# Reshaping a minibinder for a GNAT acetyltransferase

The binder covers a broad surface of strands, helices and loops on a GNAT family N-acetyltransferase from Bacteroidota. Its 64 residues form a strand that pairs with the target's own, two helices and a long trailing loop.

Target: METIKPLNNISFSSIFSAFNKAFEDYEMQLNKNELHTMLRRRGFVPELSFGAFENKKLIAFTFNGIGFYNNIKTAYDTGTGTLKEYRGQGLATKIFKHSIPFLKKANVTQYLLEVLQHNPKAVSVYKNLGFEVSREFNYFSKL

Starting binder: VEEYEPVASGYRVVATLDEFERMLDEFEANGDAEEVDDALRKFPPDPNYREEPDPNPPQFPGAQ

Structure prediction before any mutation:
């Protein structure tokens, strides 16, 4: 039904549209410029980022940045989302699995992400996926 | 002077790709993958938020 493929031939407007829809009910939202800035700051590589498509509609995605952590070539998950009507099908897991051979071909050996502590289910799921906590930190916003 | 207030705390988590791949396979084999799409939705609160200083930040050569 769905097809998983890299994001390098997908317009940024289409990426933002899917992002905006996937997070419309989230506690935080980013506008298009803010999303662009966030992705660039975190090393976004569209050729190594992946999405699930149904009839050319981007319905789920993982944005990967490429860099180094502790001198190890590392992929950074700078965003993961699934449109609400498509949740419950395991698309996030399928996208992660699809991406790993490509990341290995790019000499990546480590995967890194940051998740908010107030979402304890997400932290538990990543720990069950073999992740270990490397840092605990606070975010601050302008009053 | 602008004031800031704490809004959230977070975890940085890390895995080897080999371990992540192995655990993803187990997730699907056990039927766990379908329930996590919502739980895994995330993005960092950039760019309008500040983290506390990071003594060991990840490096993104060529980031713009």
């Amino acid at each position: 039904m769905e097809t998983i493929k890299p994001l390098n031939n997908i317009s940024f407007s289409s990426i933002f549209s899917a992002f905006n829809k996937a997070f419309e009910d989230y506690e935080m939202q980013l506008n298009k410029n803010e999303l662009h800035t966030m992705l660039r700051r975190r090393g976004f590589v569209p050729e190594l980022s992946f999405g699930a498509f149904e009839n050319k509609k981007l319905i789920a995605f993982t944005f990967n940045g490429i860099g180094f952590y502790n001198n190890i070539k590392t992929a950074y998950d700078t965003g993961t989302g699934t449109l609400k009507e498509y949740r419950g099908q395991g698309l996030a897991t399928k996208i992660f699995k699809h991406s790993i051979p490509f990341l290995k071909k790019a000499n990546v050996t480590q995967y890194l992400l940051e998740v908010l502590q107030h979402n304890p289910k997400a932290v538990s799921v990543y720990k069950n996926l073999g992740f270990e906590v490397s840092r605990e930190f606070n975010y601050f916003s302008k009053l | 002077v602008e004031e800031y207030e704490p809004v959230a705390s977070g975890y940085r988590v890390v895995a080897t790709l080999d371990e992540f791949e192995r655990m993803l396979d187990e997730f699907e084999a056990n039927g766990d993958a379908e329930e996590v799409d919502d739980a895994l939705r995330k993005f960092p609160p950039d760019p309008n938020y500040r983290e506390e200083p990071d003594p060991n930040p990840p490096q993104f050569p060529g980031a713009q």

All structures and outcomes here come from computational prediction of the interface, not from measurement. Each variant is compared with the parent sequence, the best design so far. Positions refer to the binder, while residues named by letter and number are the target's unless stated otherwise.

## 1. Positions 3, 4 and 41

The edits are E to R at position 3, Y to W at 4 and R to Y at 41. The old residues touch L143, F140 and D25, respectively. Is predicted binding worse or better?

Neither; it is about unchanged. Positions 3 and 4 keep their partners. The tyrosine trades the D25 salt bridge for contact with T80 and V115, perhaps an even exchange.

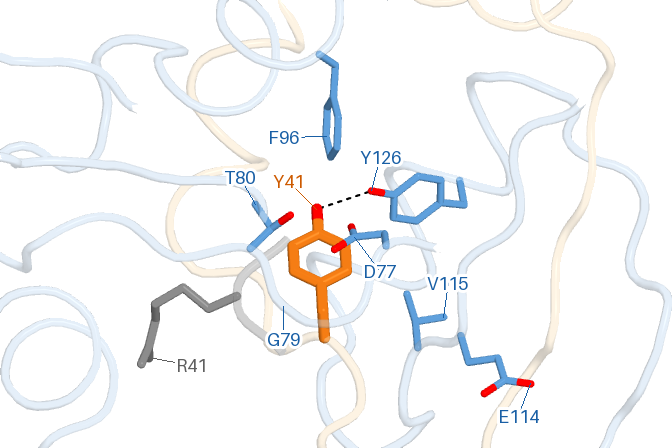
R to Y at position 41 near T80 and V115, with the old side chain gray, the new one orange and target residues blue. In every panel, a dashed line is a polar contact in that particular model; the discussion ignores those that don't recur across predictions.

## 2. Positions 10 and 44

G to P at position 10 alters a backbone partner of F137, and P to A at 44 a neighbor of M38 and R42. Is this a predicted improvement?

No, it is roughly equal. The proline rests against F137 and Y139, and the alanine bonds to T78's backbone, but binder R12 loses its E114 salt bridge.

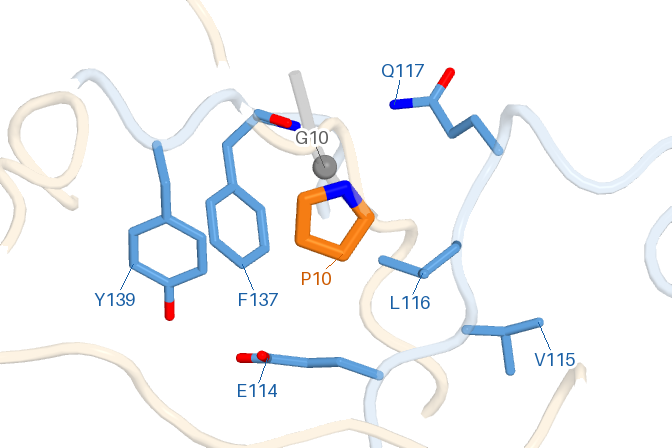
G to P at position 10, with F137 and Y139.

## 3. Positions 15, 18 and 19

Here A becomes L at position 15, D becomes A at 18, and E becomes I at 19, replacing partners of F131, K104 and G130. Is this a stronger binder in the model?

No, it is predicted to bind about as well. The leucine keeps alanine's contacts while the other two lose theirs, suggesting that those matter little.

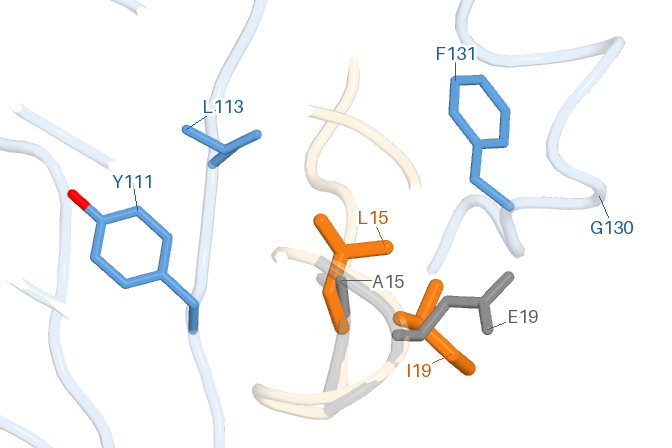
A to L at position 15 and E to I at 19, with G130 and F131.

## 4. Positions 8 and 10

A to G at position 8 and G to A at 10 alter strand residues paired with Y139 and F137. Is it true that predicted binding is unaffected?

No, it rises, and this becomes the parent sequence. The backbone bonds persist, and the new methyl group nestles against L116, F137 and Y139. It may fill a hydrophobic gap, though neither edit is tried alone.

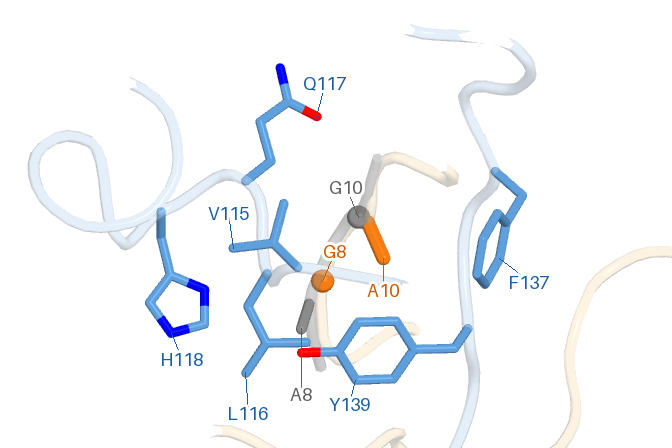
A to G at position 8 and G to A at 10, with L116, F137 and Y139.

## 5. Positions 12 and 54

R to I at position 12 replaces a partner of Y69 and E114, and D to M at 54 a partner of R135. Good idea or bad for binding?

Bad; predicted binding drops. The isoleucine touches L112 and F137, and the methionine E136 and F137. These contacts probably cannot repay the lost salt bridges and Y69 hydrogen bond.

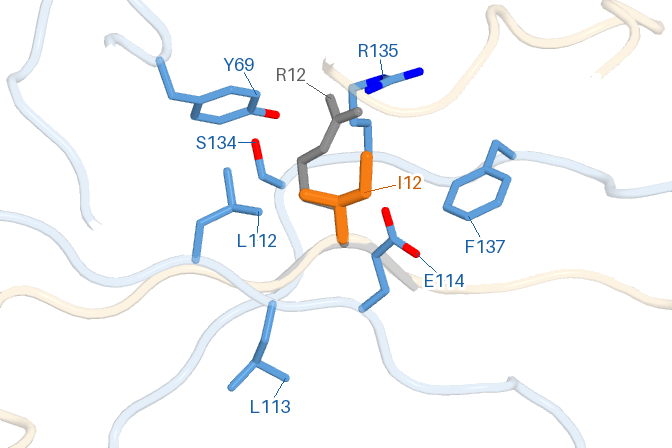
R to I at position 12, with Y69, L112 and E114.

## 6. Positions 2 and 45

E to L at position 2 replaces a salt-bridge partner of K142, and P to G at 45 a ring lying against L116 and Y139. Is predicted binding worse or better?

Worse. The leucine finds no lasting partner, and the glycine only grazes M38. Glycine may also loosen the loop.

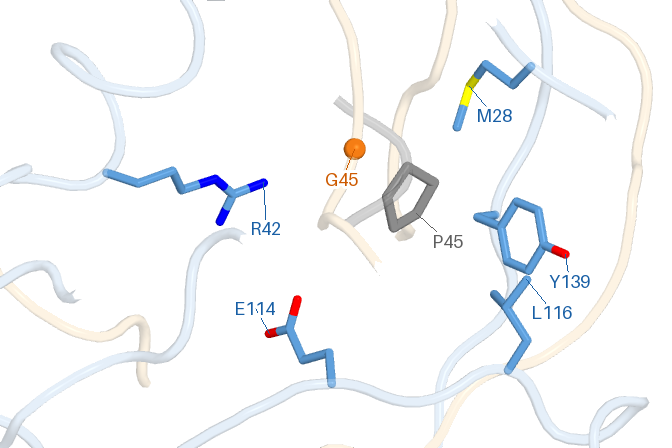
P to G at position 45, with L116 and Y139.

## 7. Positions 10 and 60

The edits are A to N at position 10, beside L116 and F137, and F to Y at 60, beside R42 and Y76. Does the model see an improvement?

No, a step backward. The tyrosine keeps the old contacts, but the asparagine loses L116. Its polar amide may suit this hydrophobic spot poorly.

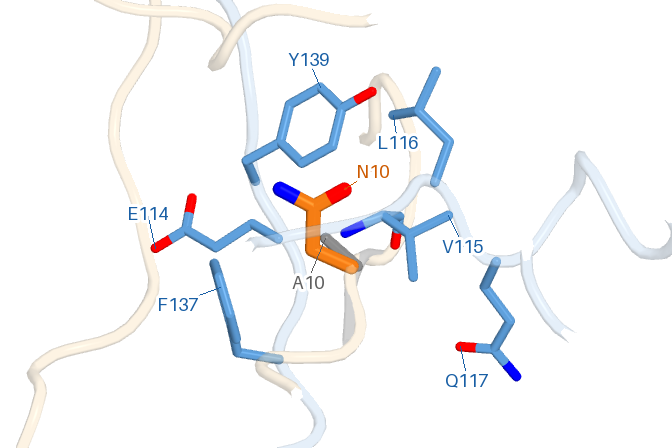
A to N at position 10, with L116, F137 and Y139.

## 8. Positions 20, 34 and 50

F to K at position 20 replaces a ring among F96, Y111, L129 and F131. With it come E to T at 34, near G88 and Q89, and R to E at 50, paired with F140. Is stronger binding expected?

No, it is predicted to be far weaker. Position 20 loses L129 and position 34 loses G88, while the F140 bond survives. Placing a charge among aromatic rings is the likeliest cost.

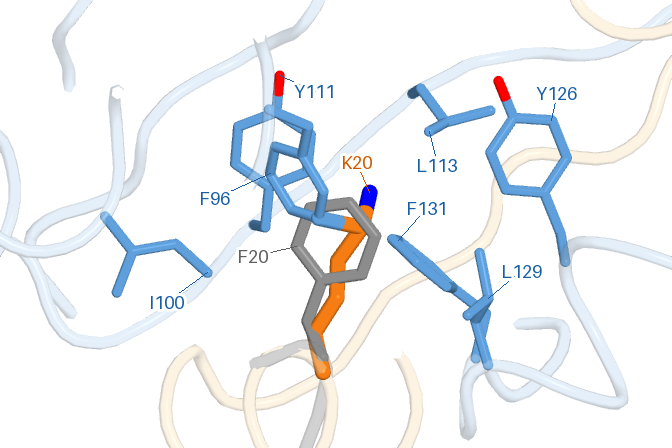
F to K at position 20, with F96, Y111 and F131.

## 9. Positions 6 and 51

P to L at position 6 alters a neighbor of F140. E to R at 51 reverses a charge that pairs with R42 and R135 but lies near E114. Does predicted binding stay put?

No, it rises, and both edits enter the parent sequence. The leucine also reaches N138. The arginine gives up the old salt bridges and pairs with E114, despite R42's nearby positive charge. Either edit could be responsible.

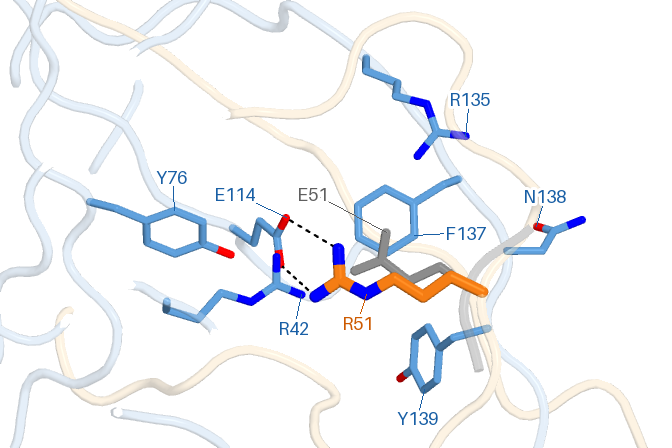
E to R at position 51, with R42, E114 and R135.

## 10. Positions 12 and 63

R to S at position 12 shortens a side chain touching Y69 and L112, while A to R at 63 lengthens one with no steady partner. Good or bad for binding?

Bad; predicted binding falls sharply. The serine hydrogen-bonds to E114 and R135 but loses Y69 and L112, suggesting that reach matters. The new arginine brushes R40 and R41, which may repel it.

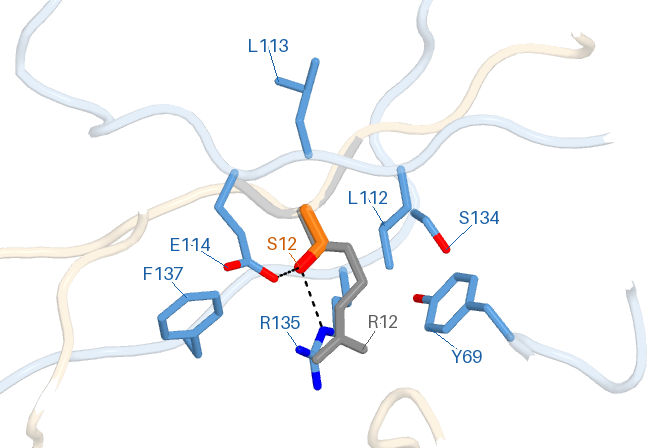
R to S at position 12, with Y69, L112 and R135.

## 11. Positions 3, 5 and 10

The edits are E to Y at position 3, E to V at 5 and A to R at 10. The old backbones bond to L143, S141 and F137. Is predicted binding worse or better?

Worse. Those bonds all disappear, though the valine touches L143 and the arginine E114, V115 and L116. Disrupted strand pairing is a plausible cause.

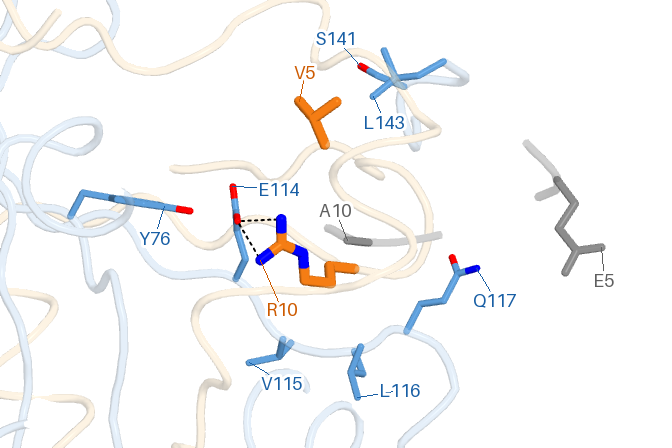
A to R at position 10 and E to V at 5, with L116, S141 and L143.

## 12. Positions 19 and 24

E to F at position 19 alters a residue skimming L129 and G130. L to E at 24 replaces one set against T93, F96, K97 and L129. Is an improvement predicted?

No, a large step backward. The phenylalanine meets L129, but the glutamate keeps only K97. Its new salt bridge probably cannot replace the leucine's hydrophobic fit.

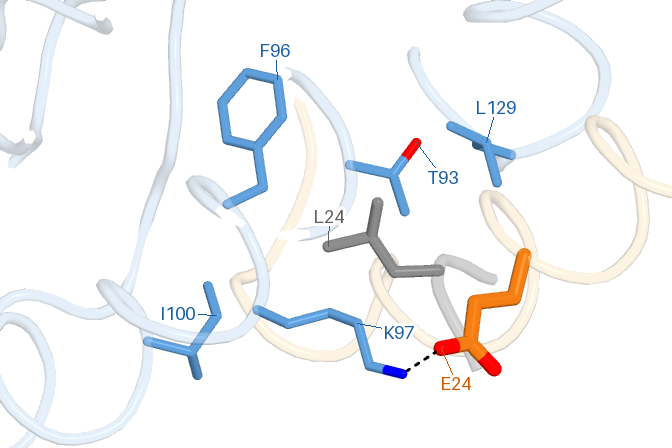
L to E at position 24, with F96, K97 and L129.

## 13. Positions 34 and 42

E to D at position 34 alters a neighbor of Q89, and K to G at 42 removes a side chain touching D77, L113 and Y126. Is the modelled binding stronger?

No, about the same. The aspartate keeps Q89, and the glycine retains only a backbone bond to T80. The lysine's salt bridge with D77 seems dispensable.

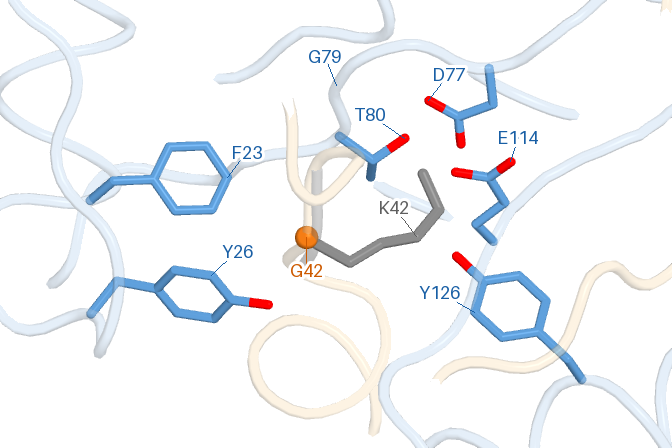
K to G at position 42, with D77, T80 and Y126.

## 14. Positions 7 and 54

V to T at position 7 alters a residue against Y139, F140 and S141, and D to N at 54 neutralizes a partner of R135. Is predicted binding unaffected?

No, it drops. The threonine hydrogen-bonds to S141 but loses F140, and the R135 salt bridge becomes a hydrogen bond. Either trade may be costly.

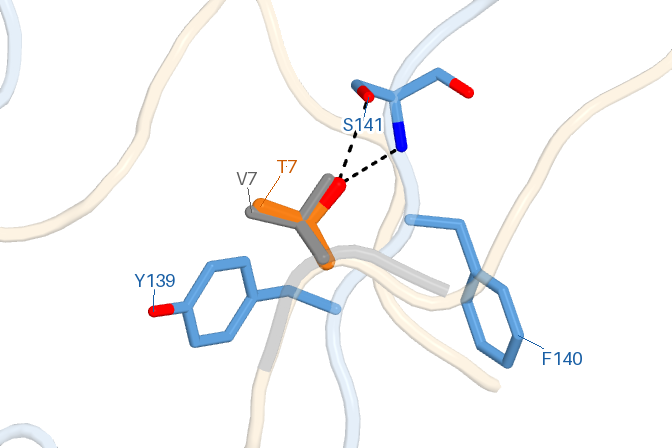
V to T at position 7, with Y139, F140 and S141.

## 15. Positions 28 and 45

E to Q at position 28 neutralizes a partner of K97, and P to I at 45 replaces a ring against L116, F137 and Y139. Good idea or bad?

Bad; predicted binding drops. The glutamine only hydrogen-bonds to K97, while the isoleucine keeps the proline's neighbors. The lost charge or lost rigidity could explain it.

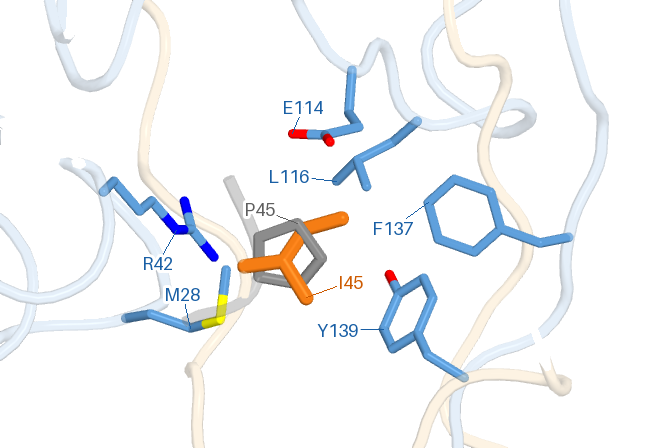
P to I at position 45, with L116, F137 and Y139.

## 16. Positions 11 and 40

Y to R at position 11 alters a neighbor of V123 and V133, and L to D at 40 one of A92, F96, V125 and Y126. Is predicted binding worse or better?

Worse. Salt bridges form with E136 and R87, but V123 and all the leucine's partners are lost. These sites appear to prefer hydrophobic bulk.

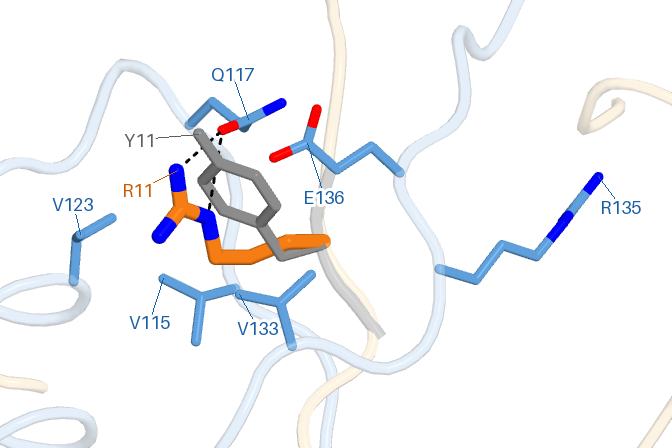
Y to R at position 11, with V123, V133 and E136.

## 17. Positions 10 and 42

The edits are A to L at position 10, beside L116 and F137, and K to Q at 42, paired with D77. Is this a predicted improvement?

No, it is roughly equal. The leucine fits against E114, L116 and Y139, and the glutamine hydrogen-bonds to D77. Position 10 seems to tolerate nonpolar bulk.

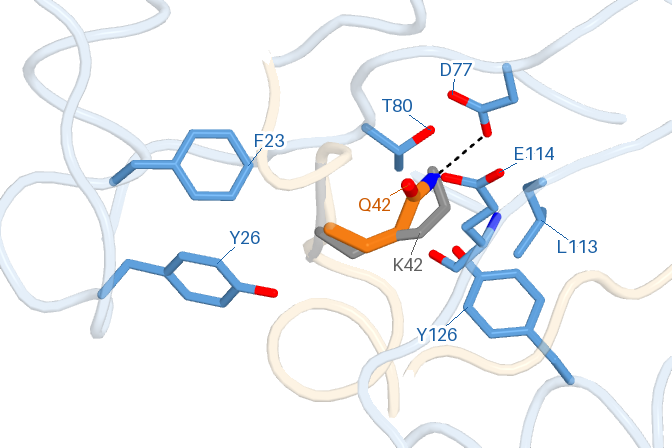
K to Q at position 42, with D77, L113 and Y126.

## 18. Positions 3, 34 and 42

E to R at position 3, E to A at 34 and K to T at 42 replace partners of L143, Q89 and D77. Is this a stronger binder in the model?

Yes, it is predicted to be stronger and becomes the parent sequence. The arginine lies along L143, the alanine keeps Q89, and the threonine trades D77 for a hydrogen bond to E114's backbone. That bond may help, but no edit is isolated.

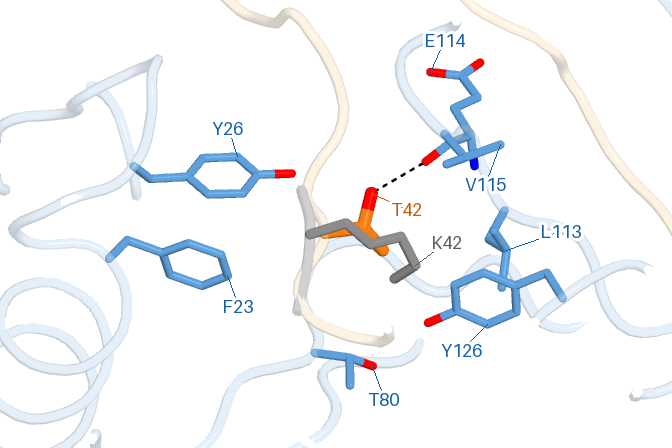
K to T at position 42, with T80 and E114.

## 19. Positions 20 and 44

F to V at position 20 shrinks a residue among F96, I100, Y111, L129 and F131. P to W at 44 enlarges one beside M38, Y76 and T78. Is predicted binding unaffected?

No, it drops steeply. The valine retains only F96 and F131, probably leaving a cavity. The tryptophan shifts to L116, F137 and Y139, which may distort the loop.

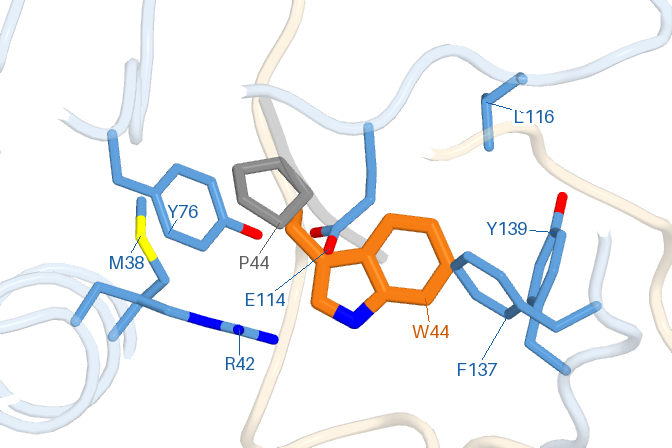
P to W at position 44, with M38, Y76 and F137.

## What does this target want from a binder?

The best design is variant 18, which also carries the edits of variants 4 and 9 and is predicted to bind far better than the start.

Final binder: VERYELVGSAYRVVATLDEFERMLDEFEANGDAAEVDDALRTFPPDPNYRREPDPNPPQFPGAQ

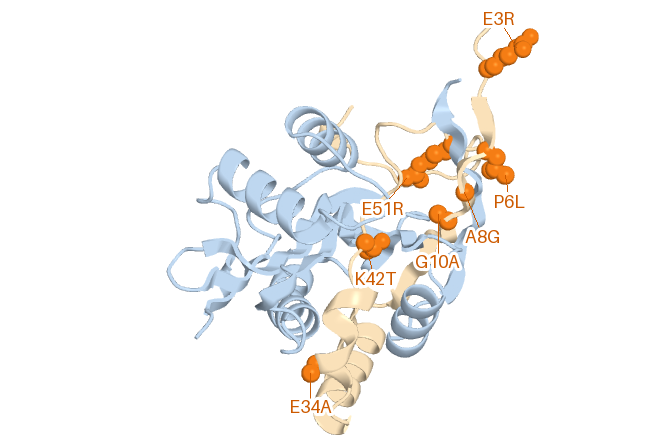
The final complex, with the target pale blue, the binder pale orange and changed side chains as orange spheres.

Because the edits come in groups, preferences at single positions are inferences. The predictions favor an intact binder strand with valine at position 7, a nonpolar residue such as alanine at 10, tyrosine at 11 and arginine's long reach at 12. In the helices, they favor phenylalanine at 20 and leucine at 24 and 40, covering the hydrophobic surface around F96.

They also favor proline at 45, acids at 28 and 54 facing K97 and R135, and possibly arginine at 51 facing E114. Position 42 needs no charge, and threonine serves well there. The modelled results argue against charging the hydrophobic anchors, shrinking positions 12 or 20, and disturbing the strand pairing.